# Replacing side chains in a minibinder against a homing endonuclease

Our target is a LAGLIDADG homing endonuclease domain-containing protein from Thermoprotei, possibly just one domain of it.

Target sequence: MSSKDLGRPSPNGNFVLILDKSVRDKLLRLYGGRVLLEDYGNSLIVKTKSRRIAIEIVRKFQKYLKP

Starting minibinder: MSAKEYLRIALLRAYAYGYITKEELRDAMRAAYGDDPSDEPLSPEALADLNAERIARFARRTGDRAYAERSLRELVRYLPPERRERILRRFRAA

Backbone model:
């Protein structure tokens, strides 16, 4: 996955992804505390300081990624 | 994806990027869509707010900050004016 599919980091340095809530447990198993997760309805807000982890999530969970 | 869902995701992105607080997110969701998840048709003004998906995409992919600011202003227009301007100042400062 290229950086073109990943947005710029927030002012606080977090890469932000919005995913379907169904992948919450898998993200916790794979990344643990290296990601911050917040539920909102059917959506899961995912934040990480690591560009590499964010790119990996975009690649691995592409079909669960919200626009 | 429905128009309501696109606008919801754009508001979540604004919150997640730090442009609005969680309280402001809640207020904007209620002002634009109410607390009920019904599928009632959006007003013509709410349809203009569909540009929220464009805010998320353009800010994320192109860095076109002028377009992102215009679209963010439409997204938060239902908030009181002082809150709206505070959000836009934070966005411009970021």
């Amino acid at each position: 996955m290229s950086s073109k599919d990943l947005g710029r980091p927030s002012p606080n340095g977090n890469f932000v992804l919005i995913l379907d809530k169904s992948v919450r447990d898998k993200l916790l198993r794979l990344y643990g505390g290296r990601v911050l997760l917040e539920d909102y309805g059917n959506s899961l807000i995912v934040k990480t300081k690591s560009r590499r982890i964010a790119i990996e999530i975009v690649r691995k969970f592409q079909k669960y990624l919200k626009p | 994806m429905s128009a309501k869902e696109y606008l919801r995701i754009a508001l979540l992105r604004a919150y997640a990027y730090g442009y609005i607080t969680k309280e402001e997110l809640r207020d904007a969701m209620r002002a634009a869509y109410g607390d009920d998840p019904s599928d009632e048709p959006l007003s013509p003004e709410a349809l203009a707010d569909l540009n929220a998906e464009r805010i998320a995409r353009f800010a994320r992919r192109t860095g076109d900050r002028a377009y992102a600011e215009r679209s963010l202003r439409e997204l938060v227009r239902y908030l009181p004016p002082e809150r709206r301007e505070r959000i836009l100042r934070r966005f411009r400062a970021a």

Every structure and binding effect we discuss comes from prediction, and none has been measured.

## 1. I9W, Y15N and R57W

If we make I9W, Y15N and R57W together, the starting design is predicted to remain the better binder. Two of these replacements install bulky tryptophans, in the binder's helices 1 and 3, and the other trades a helix 1 aromatic ring for a short amide. Neither design settles into a reliable position on the target, so we have no contacts to explain the decline. The starting design is our running best.

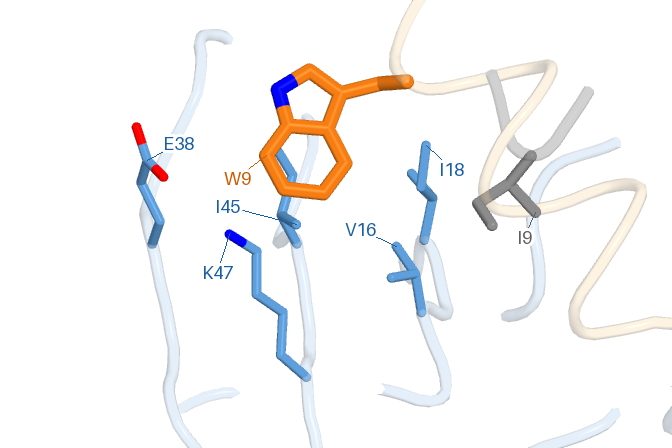
I9W near target Val16, Ile18 and Ile45, with the old binder laid onto the new pose; in the close-ups, old side chains are gray, new ones orange and target residues blue. In every panel, a dashed line is a polar contact in that particular model; the description keeps to bonds found in a majority of the models.

## 2. E5Y, R13L and A59W

Here we model E5Y, R13L and A59W, and they appear to impair binding. Helix 1 gives up two charged side chains, while a small alanine in helix 3 becomes a tryptophan. All three make the binder more hydrophobic, but the mutant still has no well-defined placement, and we set it aside.

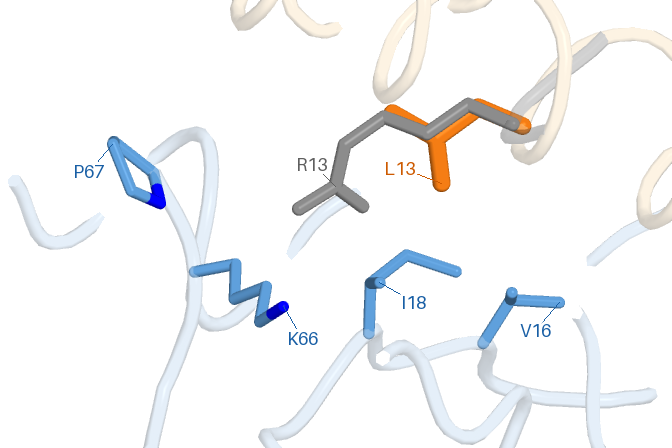
R13L, shown with target Val16, Ile18, Lys66 and Pro67.

## 3. L12P

Computationally, the binder carrying L12P binds less favorably than the running best. This time there is a single replacement to consider. Proline has no backbone NH to donate a helical hydrogen bond, so it may distort helix 1. That is an inference from general chemistry, because the binding geometry remains uncertain. We keep Leu12.

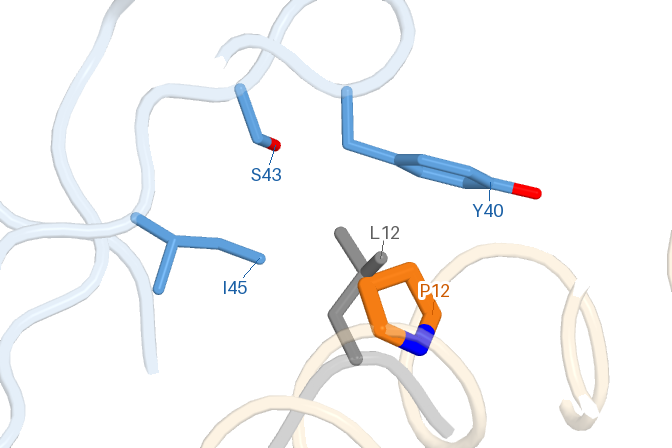
L12P, shown with target Tyr40, Ser43 and Ile45.

## 4. Y6F and L12H

With Y6F and L12H in place, we expect the running best to stay ahead as a binder. Both lie in helix 1: the first removes a hydroxyl, and the second puts a polar ring where a leucine was. We have now seen two declines on replacing Leu12, but without a trustworthy pose or a separate test, we cannot divide the blame in this mutant.

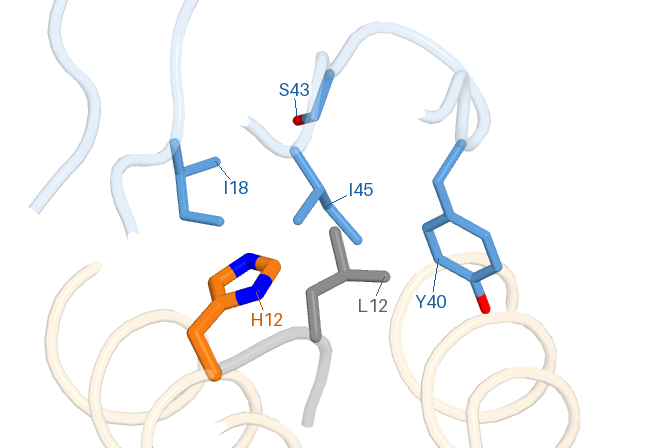
L12H, shown with target Ile18, Tyr40, Ser43 and Ile45.

## 5. R8V, R13A and Y15H

Next we model R8V, R13A and Y15H, which appear to weaken binding. Helix 1 loses two long, positive side chains, and its Tyr15 becomes a smaller ring. That could cost both reach and hydrogen bonding, although no dependable contacts are available to show it. None of the three is kept.

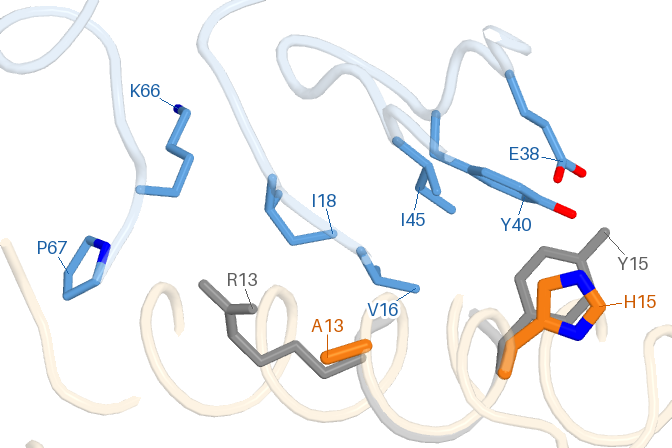
R13A and Y15H, shown with target Ile18, Glu38, Ile45 and Lys66.

## 6. R8N, A16K and R61K

In the calculation, the mutant with R8N, A16K and R61K compares unfavorably with the running best. The helix 3 replacement, R61K, conserves charge. The two in helix 1 are more drastic, shortening an arginine and putting a long, charged chain in place of a methyl group. The binder's placement is still unresolved, so the cause is too.

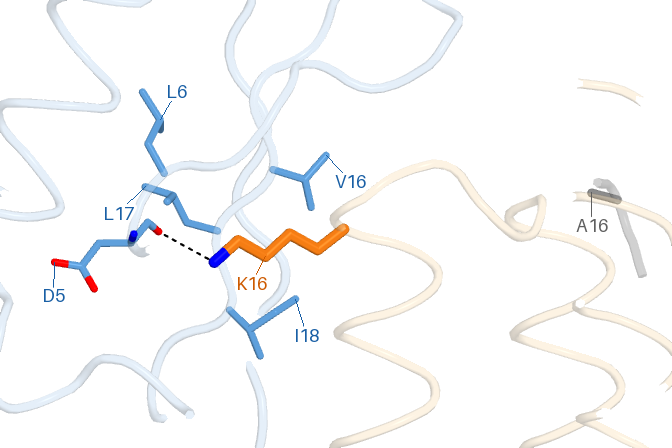
A16K near target Asp5, Leu6, Val16 and Ile18, with the old binder laid onto the new pose.

## 7. M1L

If we make M1L, the mutant is predicted to roughly match the running best as a binder. We are exchanging one hydrophobic side chain for another of similar size at the binder's amino terminus. So mild a change brings no clearer pose, and Met1 stays.

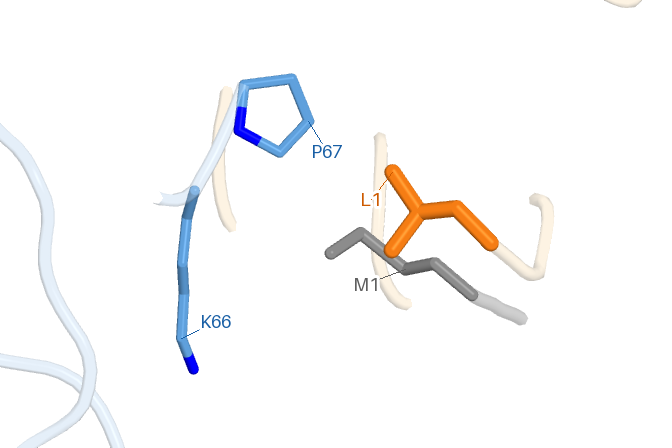
M1L, shown with target Lys66 and Pro67.

## 8. Y78K and L79Y

Now we model Y78K and L79Y, and they appear to leave binding about where it was. In effect, a tyrosine moves one step along a binder loop and a positive charge takes its old place. Neither version docks convincingly, so we cannot tell whether both replacements are neutral or whether they cancel. The running best is unchanged.

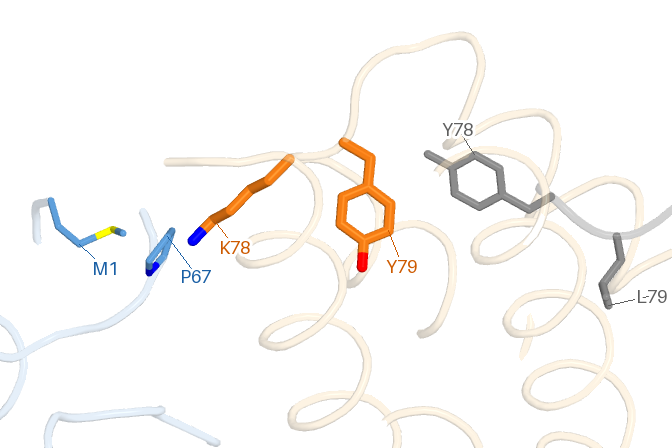
Y78K and L79Y near target Met1 and Pro67, with the old binder laid onto the new pose.

## 9. E5D, A16E and Y17L

Computationally, the binder carrying E5D, A16E and Y17L falls behind the running best. Within helix 1, one acid gets shorter, a new acid appears and an aromatic ring is lost. This is another decline involving a large, charged residue at binder position 16, but with companion replacements and no reliable pose, that is only a clue.

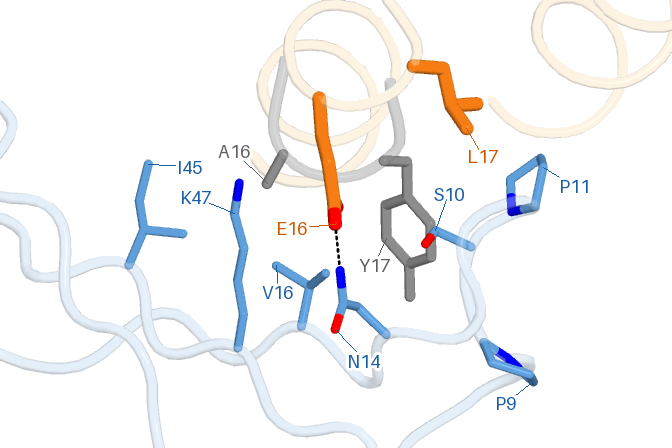
A16E and Y17L, shown with target Pro9, Pro11, Val16 and Lys47.

## 10. Y15R and R60N

Should Y15R and R60N go ahead, the running best is predicted to bind better than the mutant. Helix 1 gains a positive charge and helix 3 loses one, and again we have no firm contacts to read. Notice that binder Tyr15 has now given way to asparagine, histidine and arginine, always alongside other changes and always in a mutant that fares worse.

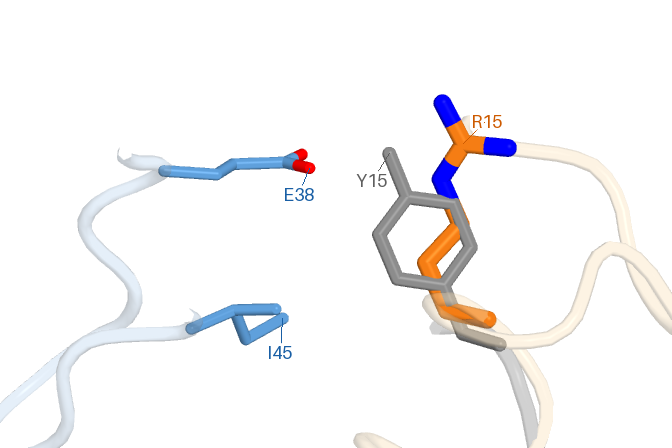
Y15R, shown with target Glu38 and Ile45.

## 11. R60M and A94R

We model R60M and A94R, and binding appears essentially unaffected. An arginine leaves helix 3 and another arrives at the binder's carboxyl terminus, preserving the net charge. The placement on the target stays uncertain, and we continue with the starting sequence.

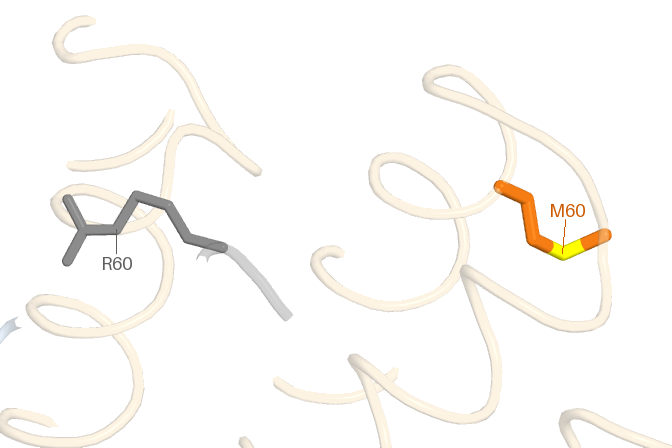
R60M, with the old binder laid onto the new pose and no target residue close enough to draw.

## 12. A52G, E74D and L79Y

Computationally, the binder carrying A52G, E74D and L79Y binds more favorably than the running best. For the first time, we have a pose we can interpret. The binder's new Asp74, in helix 4, rests against target Arg8 and forms a salt bridge with it. Aspartate carries glutamate's charge on a shorter, less flexible arm, which may suit this arginine in a target loop.

Binder Gly52, in helix 3, and Tyr79, in a loop, make no consistent contact with the target. Asp74 is therefore the tempting explanation, but the others could act through the binder's shape. All three go into the new running best.

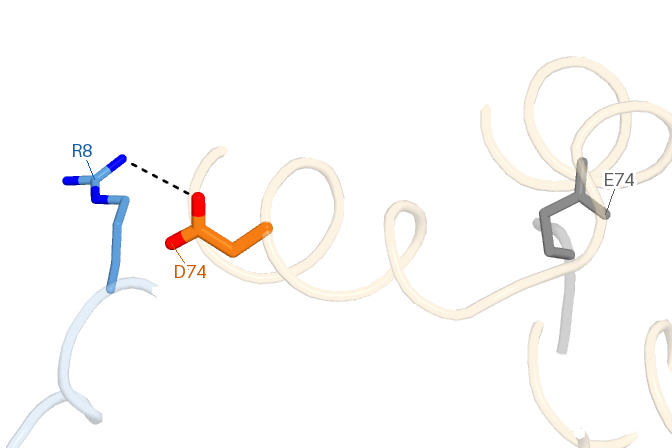
E74D beside target Arg8, with the old binder laid onto the new pose.

## 13. R8H, L12Y and A16E

If we add R8H, L12Y and A16E, the running best is predicted to be the better binder by a wide margin. Look at what these helix 1 residues do before the change. Binder Arg8 hydrogen bonds to the side of the target bearing Tyr40 and Ser43, reaching Ser43 and the Tyr40 backbone. Binder Leu12 lies against target Ile18 and Tyr40, and binder Ala16 sits on target Val16.

In the mutant, the well-defined pose is gone. Histidine may lack arginine's reach, tyrosine may crowd the leucine's space, and glutamate brings bulk and charge to a hydrophobic contact. We cannot separate these effects, but a snug, nonpolar fit at positions 12 and 16 would agree with the earlier declines there. We discard the mutant.

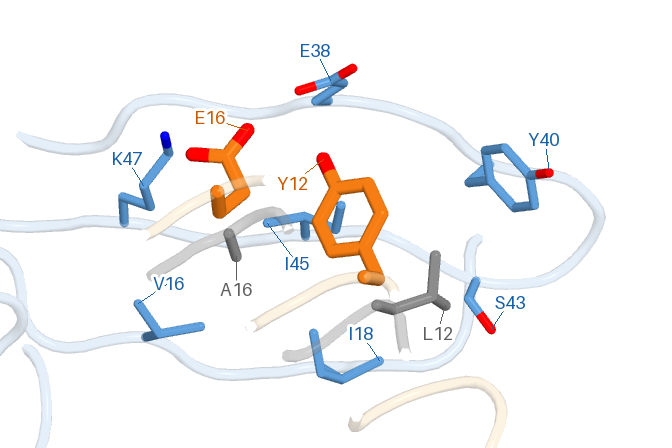
A16E and L12Y near target Val16, Ile18, Tyr40 and Lys47, with the mutant laid onto the earlier design's pose.

## 14. A14L, N51A and R83L

This time we model A14L, N51A and R83L, and they appear to enhance binding. They sit in helices 1, 3 and 5, and none holds a lasting contact with the target before or after. The differences turn up elsewhere: binder Tyr67 gains a hydrogen bond to the backbone of target Pro9, and binder Asp74 gains one to the backbone of target Arg8. Binder Tyr79 takes over from Tyr78 against target Pro67.

Leucine and alanine both suit helices, so the replacements may steady the fold or adjust its packing. We carry all three forward without crediting any one.

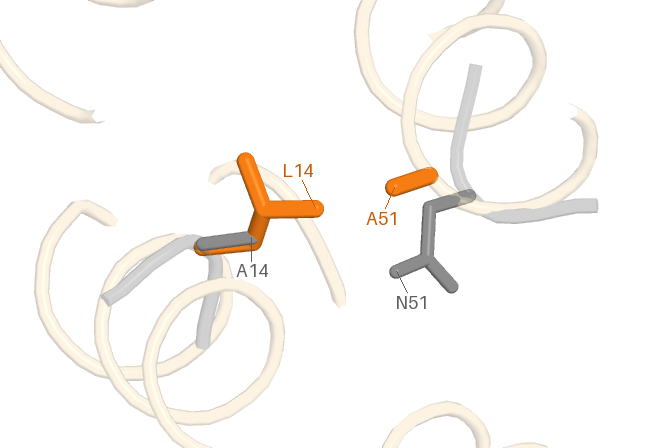
A14L and N51A, with no target residue close enough to draw.

## 15. Y6F

Computationally, the binder carrying Y6F alone binds far more favorably than the running best. Binder Tyr6, in helix 1, lies against target Pro67, whereas Phe6 has no persistent target contact, and binder Tyr78 returns to that proline. Meanwhile, binder Arg13 loses its packing on target Ile18 and its hydrogen bond to the Lys66 backbone, and binder Tyr17 leaves target Pro9.

These contacts do not explain so large a gain. Perhaps the ring packs better within the binder without its hydroxyl. We keep Phe6, and recall that the same replacement was part of a losing mutant when paired with L12H in the starting sequence.

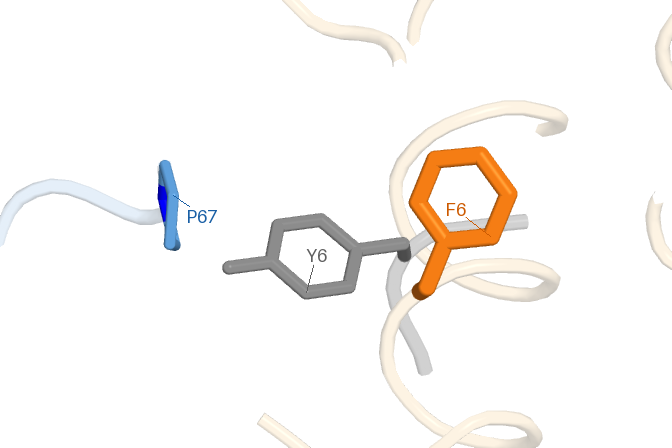
Y6F, shown with target Pro67.

## 16. F58Y and D74N

With F58Y and D74N, we expect the running best to remain the stronger binder. At binder position 58, in helix 3, either ring rests on target Pro11. Binder Asn74 still touches target Gly7 and hydrogen bonds to the Arg8 backbone, and it packs against that arginine too, but a neutral amide cannot keep the salt bridge. Binder Tyr67 also loses its packing on target Arg8.

The missing charge is a plausible cause, though the added hydroxyl at position 58 may contribute. We retain Phe58 and Asp74.

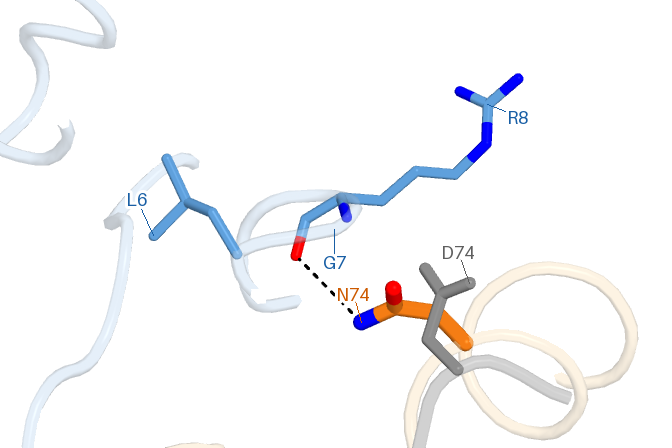
D74N, shown with target Leu6, Gly7 and Arg8.

## 17. M29L and Y78H

Here we model M29L and Y78H, and they appear to impair binding severely. In helix 2, Leu29 contacts target Tyr40 just as Met29 does. The clearer difference is in the binder's loop: Tyr78 lies against target Met1 and Pro67, while the smaller, more polar His78 only grazes Pro67. The salt bridge from binder Asp74 to target Arg8 also disappears.

Binder Phe6 now reaches target Pro67, and binder Arg13 recovers its contacts with target Ile18 and the Lys66 backbone, but these evidently do not compensate. I suspect the lost tyrosine, although neither replacement is isolated, and Y78K was in a neutral mutant before we had a defined pose. We keep Met29 and Tyr78.

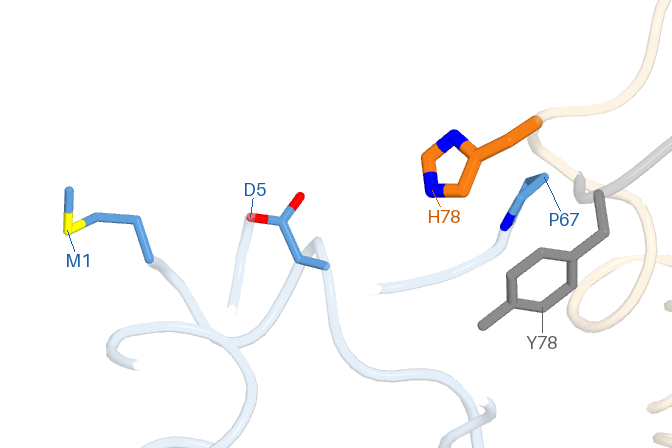
Y78H, shown with target Met1, Asp5 and Pro67.

## 18. A31R and Y67E

In the calculation, the binder carrying A31R and Y67E binds more favorably than the running best. Position 31, in helix 2, has no regular target contact either way. In helix 4, binder Tyr67 gives up its packing on target Arg8 and Pro11 and its hydrogen bond to the Pro9 backbone, and Glu67 instead forms a salt bridge with Arg8.

Binder Asp74 loses its own salt bridge, so the target arginine effectively changes partners. Binder Arg77 gains a hydrogen bond to the backbone of target Asp5, while binder Arg8 loses those to target Asn42 and Ser43. The new charge pairing may be worth these losses, but we cannot exclude a contribution from Arg31. Both replacements are kept.

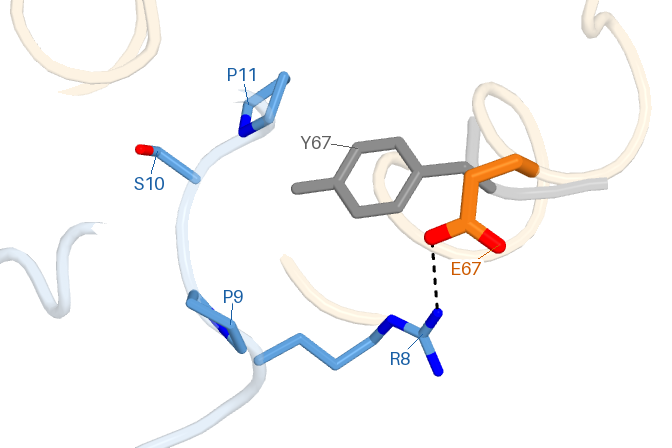
Y67E, shown with target Arg8, Pro9, Ser10 and Pro11.

## What this target asks of a binder

That mutant is our best design overall. It carries Y6F, A14L, A31R, N51A, A52G, Y67E, E74D, L79Y and R83L, has a confidently modeled interface, and is predicted to bind far better than the start.

Final minibinder: MSAKEFLRIALLRLYAYGYITKEELRDAMRRAYGDDPSDEPLSPEALADLAGERIARFARRTGDRAEAERSLRDLVRYYPPELRERILRRFRAA

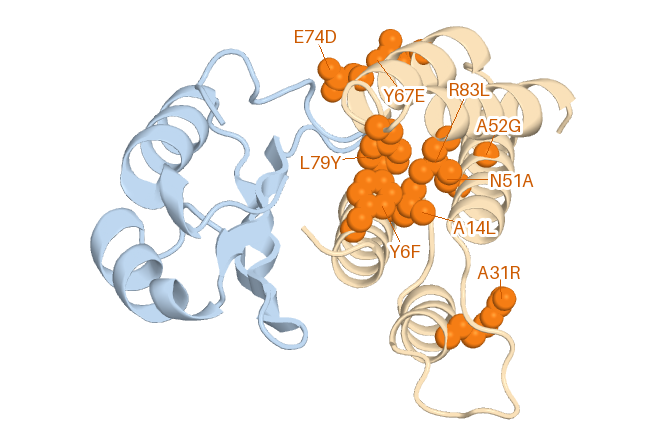
The final complex, with the target pale blue, the binder pale orange and side chains that differ from the start shown as orange spheres.

The predictions favor a largely hydrophobic face against the target's strands. Binder Ile9 and Leu12 cover target Ile18, binder Leu12, Leu25 and Met29 meet target Tyr40, and little Ala16 fits against target Val16 while its backbone hydrogen bonds to target Lys47. Binder Tyr15 both packs on target Ile45 and hydrogen bonds to Glu38, a double role suited to tyrosine. At the edges, binder Lys22 pairs with target Glu38 and binder Glu5 with target Lys66, while binder Arg13 bonds to the backbone of target Lys66 and Pro67 in the final model.

Along the target's loop, they favor aromatic rings and acids. Binder Tyr17, Tyr19 and Phe58 gather around target Pro11. Binder Glu67 supplies the salt bridge to target Arg8, and Asp74 holds that residue's backbone, although binder Arg70 leaves a like charge nearby. Binder Arg77 and Tyr78 hydrogen bond to target Asp5.

The models argue against proline at binder position 12 and, less directly because the replacements came in groups, against polar rings there, large charged residues at 16, losing Tyr15, histidine at 78, and leaving target Arg8 without an acidic partner. They also reward attention to residues without a lasting target contact, above all phenylalanine in place of tyrosine at binder position 6.